Client: My target is an RNA polymerase sigma-70 region 2 domain-containing protein from Micromonospora: MPVSPVYVVPGPESANDLVKRVADRDRAAFGRLYRRLVRVVFIQVCEIVGRPSVAVAVTRAVFVEVWQLAPRCAVGQVDGLAWVAAIADRRAAERLREIDGPPRPSAPDTTSSSVAN

The starting binder is this nanobody: QVQLVESGGGLVQAGGSLRLSCAASGRGFRRLSVGWFRQAPGKEREFVAAITGSGGSTYYADSVKGRFTISRDNAKNTVYLQMNSLKPEDTAVYYCAARWGASFDITKEALYRYWGQGTQVTVSS

This is the structural model for those sequences.
Amino acid sequence: MPVSPVYVVPGPESANDLVKRVADRDRAAFGRLYRRLVRVVFIQVCEIVGRPSVAVAVTRAVFVEVWQLAPRCAVGQVDGLAWVAAIADRRAAERLREIDGPPRPSAPDTTSSSVAN
Amino acid sequence: QVQLVESGGGLVQAGGSLRLSCAASGRGFRRLSVGWFRQAPGKEREFVAAITGSGGSTYYADSVKGRFTISRDNAKNTVYLQMNSLKPEDTAVYYCAARWGASFDITKEALYRYWGQGTQVTVSS
């Protein structure tokens, strides 16, 4: 018989719990969140950008953004997993556009292409 | 950019069958996981079924397991939901949704980036 669903009771540290602690600047919680999500974030980013070396850099930027922006998340009802996944998708898509688009000599680096010029 | 168009909804009597289609346009269909969600009047939208891009693994909500079958045809960029033994409780607007890959929780609505406009399924007694 395969085991029950993957969750283990009691009170496991959910991604939501970890994001709430990261919002309070808990570095140990950030380390645990990183270790829990880094592989899945990297895989997701690779599926978008297609190159592992680019995906490493984007994945790093994702977690920098998670650290920097967690205090601005709405606490309580925030889906921490979905929030991290949305950051990963956005940054990977932005990076893919920079790779595929024409050169942008003055565009800000990783957060946008200067398409709204 | 991925666009999704549902079709195949309609009115059917209880015990009957219906097949929904979700046609995807845009690049990367093989890497997309596709899910069906439904929303009955006055209720929150709920997960119905999903099929992953690579490997074709399938997932079903308990309420539809054994009655609904999800499948995909990568040559036609289309996902199908075969709905058998329909019950009035299956009446809802059915939405096709897509996400990249299958990482994280495949049943979680918030992870689906692309959504169709929905197709009405009505199961009469």
């Amino acid at each position: 018989m395969p085991v029950s669903p993957v969750y283990v009771v009691p009170g496991p540290e959910s991604a939501n719990d970890l994001v709430k602690r990261v919002a309070d600047r808990d570095r140990a919680a950030f380390g645990r969140l990183y270790r829990r999500l880094v592989r899945v974030v990297f895989i997701q980013v690779c599926e978008i950008v297609g190159r592992p070396s680019v995906a490493v850099a984007v994945t790093r930027a994702v977690f920098v953004e998670v650290w920097q922006l967690a205090p601005r998340c709405a606490v309580g009802q925030v889906d921490g997993l979905a929030w991290v996944a949305a950051i990963a998708d956005r940054r990977a898509a932005e990076r893919l556009r920079e790779i595929d688009g024409p050169p942008r000599p003055s565009a800000p680096d990783t957060t946008s292409s200067s398409v709204a010029n | 950019q991925v666009q999704l168009v549902e079709s195949g909804g309609g009115l059917v009597q209880a015990g009957g069958s219906l097949r929904l289609s979700c046609a995807a346009s845009g690049r990367g269909f093989r890497r997309l996981s596709v899910g069906w969600f439904r929303q009955a009047p006055g209720k929150e939208r709920e997960f119905v079924a999903a099929i992953t891009g690579s490997g074709g693994s399938t997932y079903y909500a308990d309420s539809v397991k054994g009655r609904f079958t999800i499948s995909r045809d990568n040559a036609k960029n289309t996902v199908y939901l075969q709905m058998n033994s329909l019950k009035p409780e299956d009446t809802a607007v059915y939405y096709c949704a897509a996400r990249w890959g299958a990482s994280f929780d495949i049943t979680k609505e918030a992870l689906y980036r692309y959504w169709g406009q929905g197709t009405q399924v009505t199961v009469s007694s």

Where do they meet?

Consultant: On a helical surface, through the binder's CDR3 loop. Numbering is sequential along each chain, without an antibody scheme. Binder Phe104 and Leu111 rest on hydrophobic target residues, Trp100 lies against target Ile48, and Lys108 and Arg113 form salt bridges with target Asp79 and Asp89, respectively. All structures and outcomes here are computational predictions, not measurements.

Client: Each round changes the parent, the best binder so far. What about phenylalanine 104 to lysine?

Consultant: The ring sits against target Val40, Val41, Leu81 and Ala85. Computed binding goes down, so the parent stays. The variant cannot be placed reliably, but a charged side chain probably suits this greasy patch poorly.

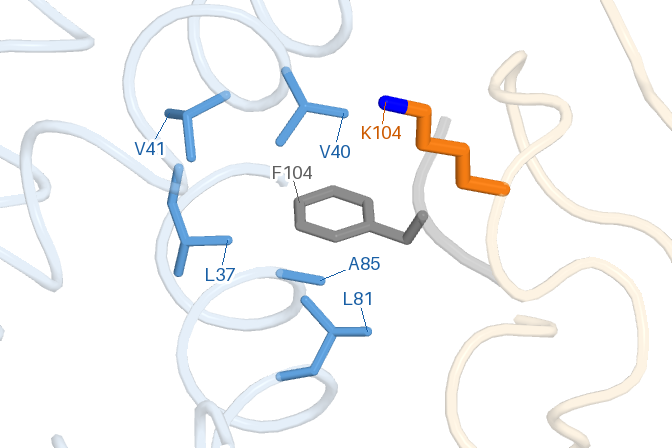
Phenylalanine 104 (gray) to lysine (orange), overlaid on the parent's pose, with target Leu37, Val40, Val41, Leu81 and Ala85 (blue). The close-ups each come from a single predicted structure, whose polar contacts are dashed; some don't hold up in repeat predictions, and the text doesn't count them.

Client: And leucine 111 to phenylalanine?

Consultant: The leucine touches target Ala82. Computed binding goes up sharply, and this becomes the parent. Phe111 keeps that contact and also reaches target Leu81 and Ala85. The small alanines likely leave room for a broad ring to cover more hydrophobic surface.

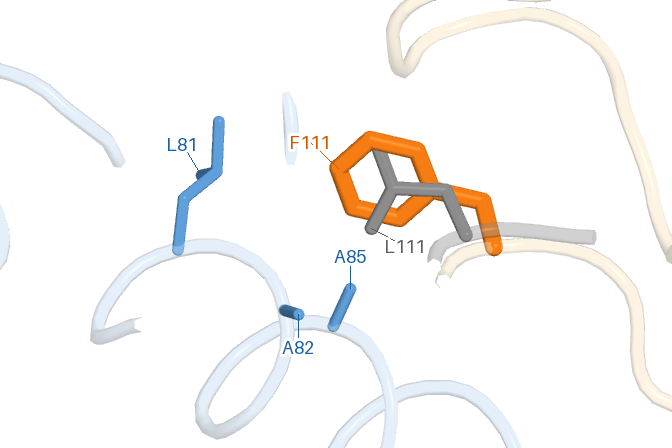
Leucine 111 to phenylalanine, with target Leu81, Ala82 and Ala85.

Client: What about serine 103 to alanine, with lysine 108 to arginine?

Consultant: Ser103 lies against target Gln44, while Lys108 has no lasting contact in this parent. Computed binding goes up, and both changes carry forward. Ala103 touches target Ile43 and Gln44, with backbone hydrogen bonds to Gln44 and Glu47. Arg108 forms a salt bridge with target Asp79, and binder Trp100 now reaches target Ala93. Either change could be responsible.

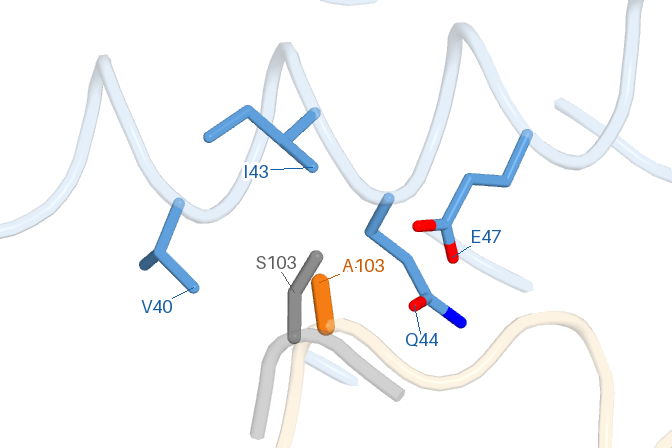
Serine 103 to alanine, with target Val40, Ile43, Gln44 and Glu47.

Client: Alanine 103 to glycine, with alanine 110 to tyrosine?

Consultant: Ala103 has the contacts just described, and Ala110 grazes target Ala82. Computed binding goes down steeply, so neither change is kept. Tyr110 rests on Ala82, but Gly103 retains only the backbone bond to target Gln44. The binder shifts, its Arg31 losing target Ile48 and its Trp100 losing target Ala93. Glycine may loosen the loop, or the bulky tyrosine may displace it.

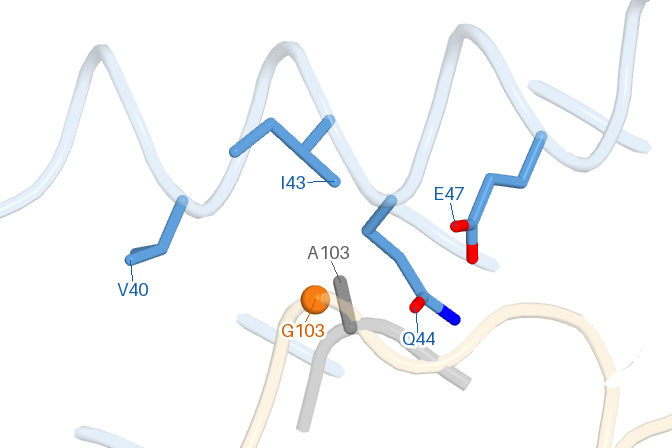
Alanine 103 to glycine, with target Val40, Ile43, Gln44 and Glu47.

Client: Arginine 27 to asparagine, with tryptophan 100 to asparagine?

Consultant: Arg27, in CDR1, brushes target Arg97 and Asp100 through Pro102. Trp100 covers target Ile48, Asp89 and Ala93, and its backbone bonds to Gln44. With this pair, computed binding goes down, and the parent stands. Asn27 finds no stable partner, Asn100 keeps only Gln44 and Ile48, and the binder shifts, its Arg31 no longer packing against Ile48. Losing the large ring is a plausible cause, though the changes are not separated.

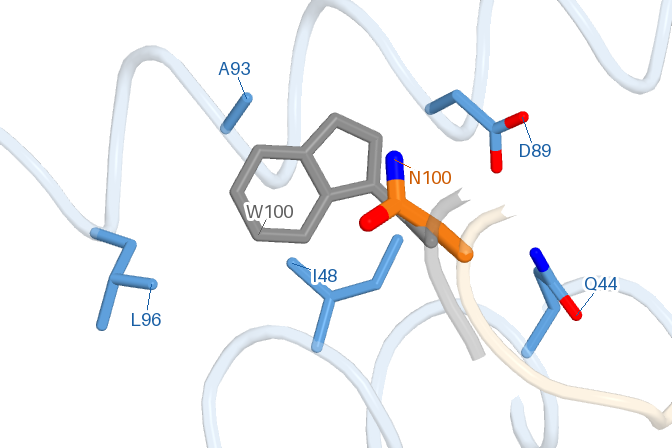
Tryptophan 100 to asparagine, with target Gln44, Ile48, Asp89, Ala93 and Leu96.

Client: How about glutamate 109 to proline, with arginine 113 to glutamine?

Consultant: Glu109 makes no consistent contact, while Arg113 lies on target Ala86 and pairs with Asp89. Computed binding goes down a long way, and both changes are dropped. Pro109 has no steady partner either, and Gln113 only skims Asp89. Binder Arg31 and Trp100 lose their packing against target Ile48 and Ala93, respectively. Weaker contact at 113 may contribute, as may proline's constraint on the backbone.

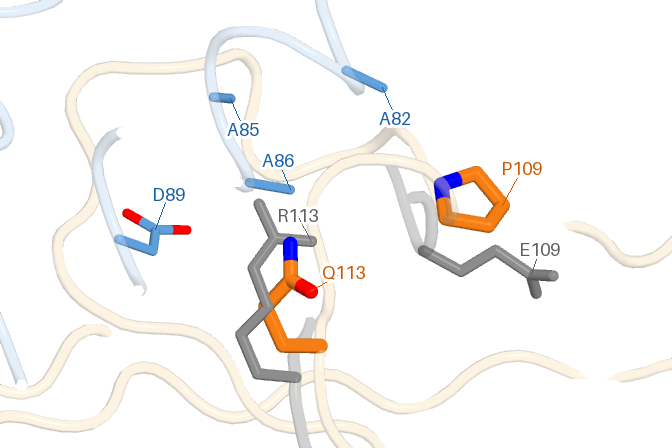
Arginine 113 to glutamine and glutamate 109 to proline, with target Ala82, Ala85, Ala86 and Asp89.

Client: Alanine 102 to serine, with phenylalanine 111 to methionine?

Consultant: Ala102 bonds through its backbone to target Glu47, and Phe111 spans target Leu81, Ala82 and Ala85. Computed binding goes down markedly, leaving the parent in place. Ser102 adds a hydrogen bond to Glu47, but Met111 holds only Ala85. The lost ring coverage may outweigh the new bond, although the serine could carry its own cost.

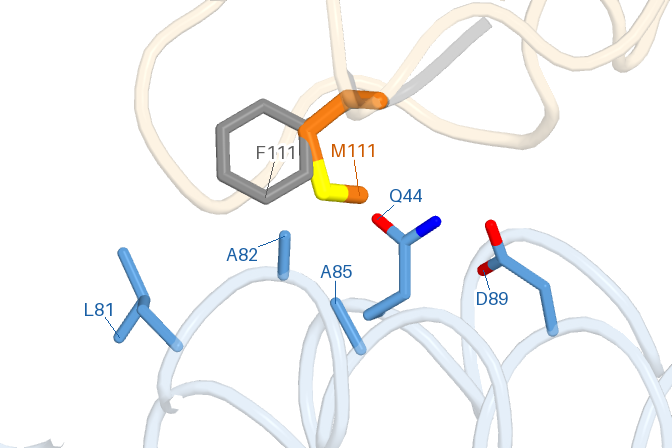
Phenylalanine 111 to methionine, with target Leu81, Ala82 and Ala85.

Client: What does arginine 113 to histidine do?

Consultant: The arginine touches target Ala86 and makes the Asp89 salt bridge. Computed binding goes down, so arginine stays. His113 lies against Asp89 and hydrogen-bonds to it, but leaves Ala86. This shorter, mostly neutral polar group apparently does not make up for what is lost.

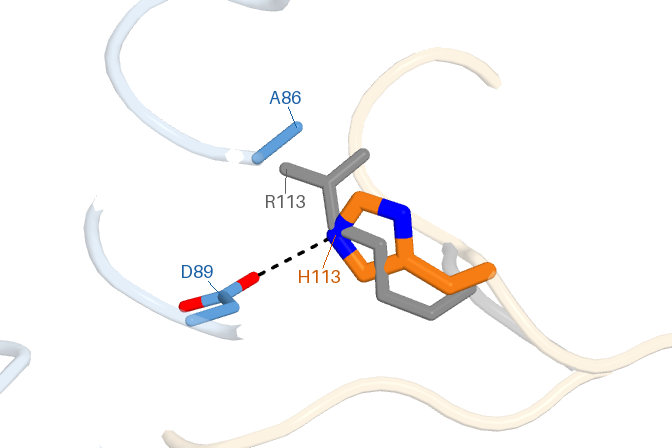
Arginine 113 to histidine, with the parent overlaid on the new pose, beside target Ala86 and Asp89.

Client: And arginine 113 to asparagine?

Consultant: The same contacts with target Ala86 and Asp89 are involved. Here too computed binding goes down, and the parent is unchanged. Asn113 makes just a hydrogen bond to Asp89, which may scarcely repay taking polar groups out of water.

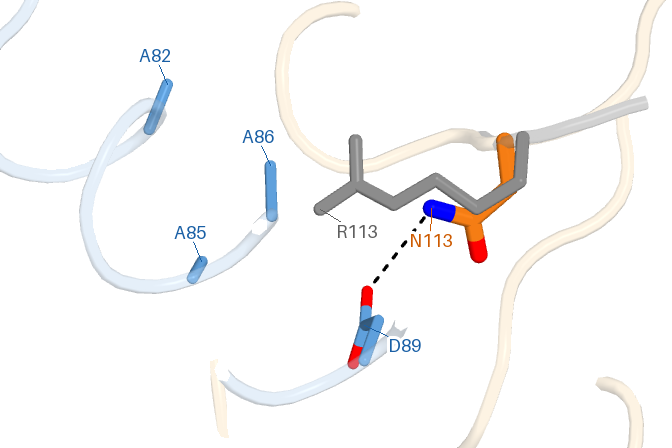
Arginine 113 to asparagine, with target Ala82, Ala85, Ala86 and Asp89.

Client: Phenylalanine 104 to methionine?

Consultant: In this parent the ring meets target Val40, Val41, Gln44, Leu81 and Ala85. Computed binding goes down sharply, and the change is discarded. Met104 keeps all but Gln44, while binder Ala103 loses target Ile43. Those modest losses hardly explain so large a drop; perhaps a rigid, flat ring fills the site better than a flexible chain.

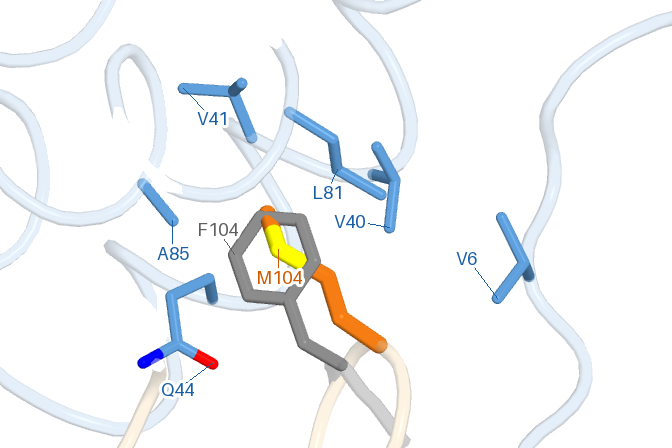
Phenylalanine 104 to methionine, with target Val40, Val41, Gln44, Leu81 and Ala85.

Client: What about glycine 28 to tyrosine?

Consultant: This CDR1 glycine has no regular contact with the target. Computed binding goes up, making the variant the parent. Tyr28 lies against target Leu96 and Asp100 and hydrogen-bonds to the aspartate. A ring with a polar tip seems well matched to these neighbouring hydrophobic and acidic residues.

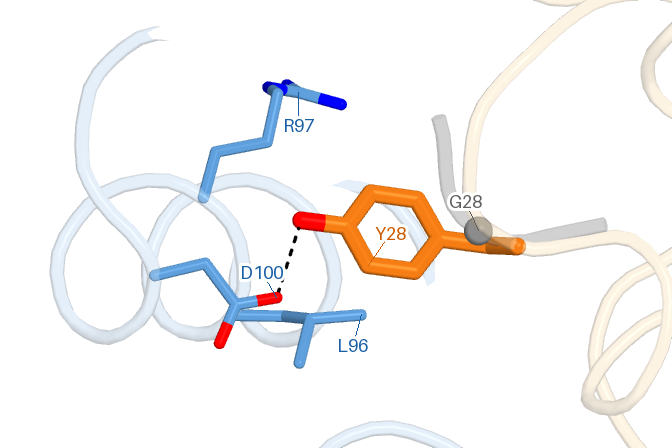
Glycine 28 to tyrosine, with target Leu96, Arg97 and Asp100.

Client: Arginine 27 to serine, with phenylalanine 104 to isoleucine?

Consultant: Arg27 now bonds to the backbone of target Gly101 and touches Pro103, while Phe104 occupies its usual patch. Computed binding goes down heavily, so the parent remains. Ser27 has no lasting contact, and Ile104 reaches only target Val40 and Leu81. The branched chain probably fills the patch poorly, but both positions lose contacts.

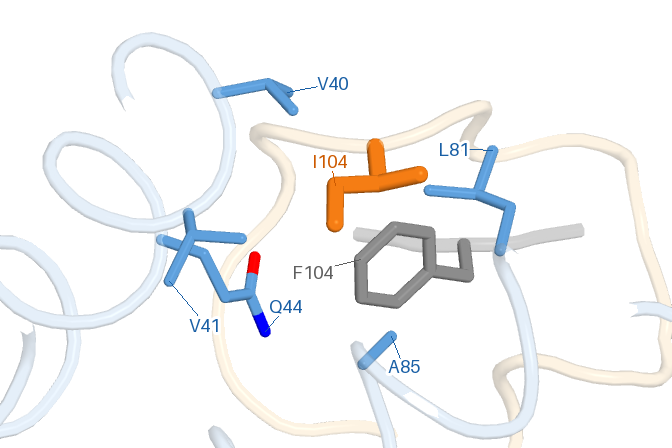
Phenylalanine 104 to isoleucine, with target Val40, Val41, Gln44, Leu81 and Ala85.

Client: Arginine 113 to leucine?

Consultant: Arg113 still rests on target Ala86 and pairs with Asp89. Computed binding stays about level, and the parent is retained. Leu113 lies against Asp89, and binder Ala102 gains a backbone bond to target Gln44. The salt bridge therefore looks replaceable: nonpolar packing and the added bond may compensate in a way the shorter polar residues do not.

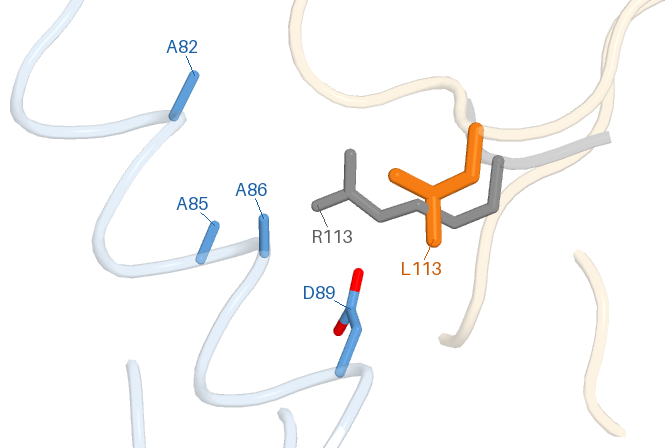
Arginine 113 to leucine, with target Ala82, Ala85, Ala86 and Asp89.

Client: Arginine 99 to glutamate, with phenylalanine 111 to leucine?

Consultant: Arg99 only grazes target Gln44, and Phe111 covers target Leu81, Ala82 and Ala85. Computed binding goes down steeply, and neither change survives. With no reliable pose, new contacts cannot be assigned. Returning to leucine undoes an earlier large gain, which likely matters, but the charge reversal may hurt too.

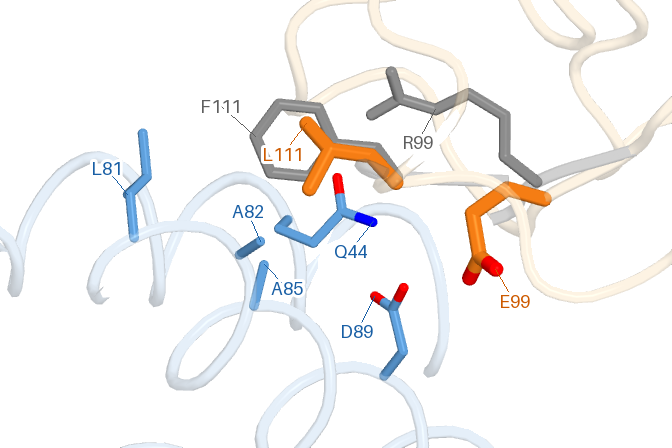
Phenylalanine 111 to leucine and arginine 99 to glutamate, overlaid on the parent's pose, with target Gln44, Leu81, Ala82, Ala85 and Asp89.

Client: And alanine 103 to proline?

Consultant: Ala103 touches target Ile43 and Gln44, with a backbone bond to Gln44. Computed binding goes down, so alanine stays. Pro103 keeps the packing and adds target Val40, but loses the bond. Binder Phe104 loses target Val41, while binder Arg113 gains packing against target Asp89. Proline lacks a backbone NH and restricts the loop's shape, either of which could explain the drop.

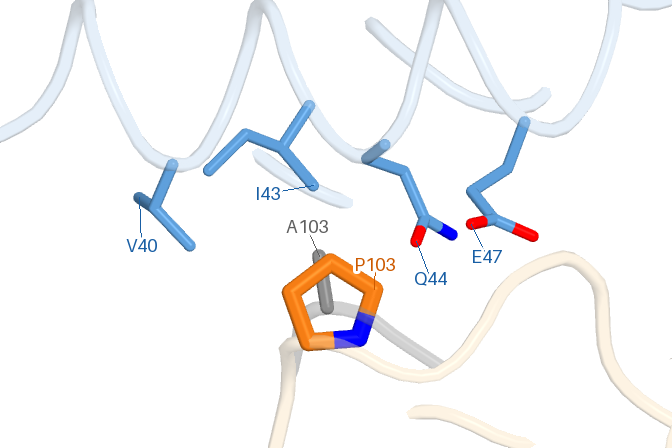
Alanine 103 to proline, with target Val40, Ile43, Gln44 and Glu47.

Client: Which design comes out best?

Consultant: The one combining glycine 28 to tyrosine, serine 103 to alanine, lysine 108 to arginine and leucine 111 to phenylalanine. Its computed binding is far above the starting design's, and its interface is predicted with confidence. Its sequence is: QVQLVESGGGLVQAGGSLRLSCAASGRYFRRLSVGWFRQAPGKEREFVAAITGSGGSTYYADSVKGRFTISRDNAKNTVYLQMNSLKPEDTAVYYCAARWGAAFDITREAFYRYWGQGTQVTVSS

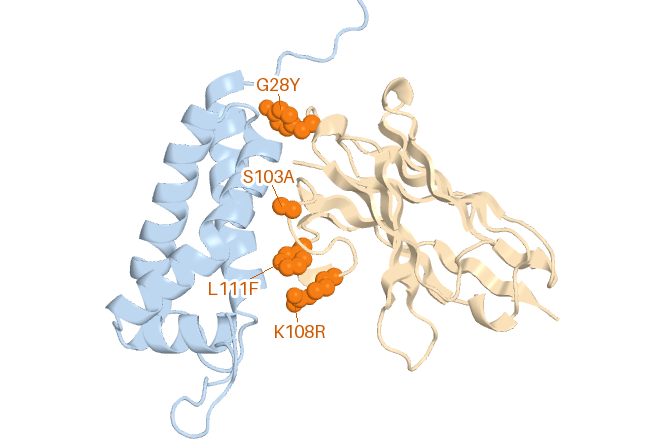
The final complex, with the target pale blue, the binder pale orange and side chains that differ from the start as orange spheres.

Client: So what does this target want from a binder?

Consultant: The predictions favor aromatic rings on its hydrophobic helices: binder Phe104 against target Val40, Val41, Leu81 and Ala85, and binder Phe111 over target Leu81, Ala82 and Ala85. Binder Tyr28 extends the interface to target Leu96 and Asp100. Single changes support all three.

They also favor alanine at binder position 103, with its backbone free to bond to target Gln44. Binder Trp100 over target Ile48, Arg108 beside target Asp79 and Arg27 near target Gly101 look useful, though that evidence comes from paired changes. At binder position 113, facing target Asp89, arginine and leucine fare about equally.

The predictions argue against lysine or methionine at binder position 104, proline at 103 and shorter polar residues at 113. Less directly, they disfavor glycine at 103, isoleucine at 104 and giving up the ring at 100. At 104 and 111, hydrophobicity alone appears insufficient: the modelled interface prefers a broad, flat ring.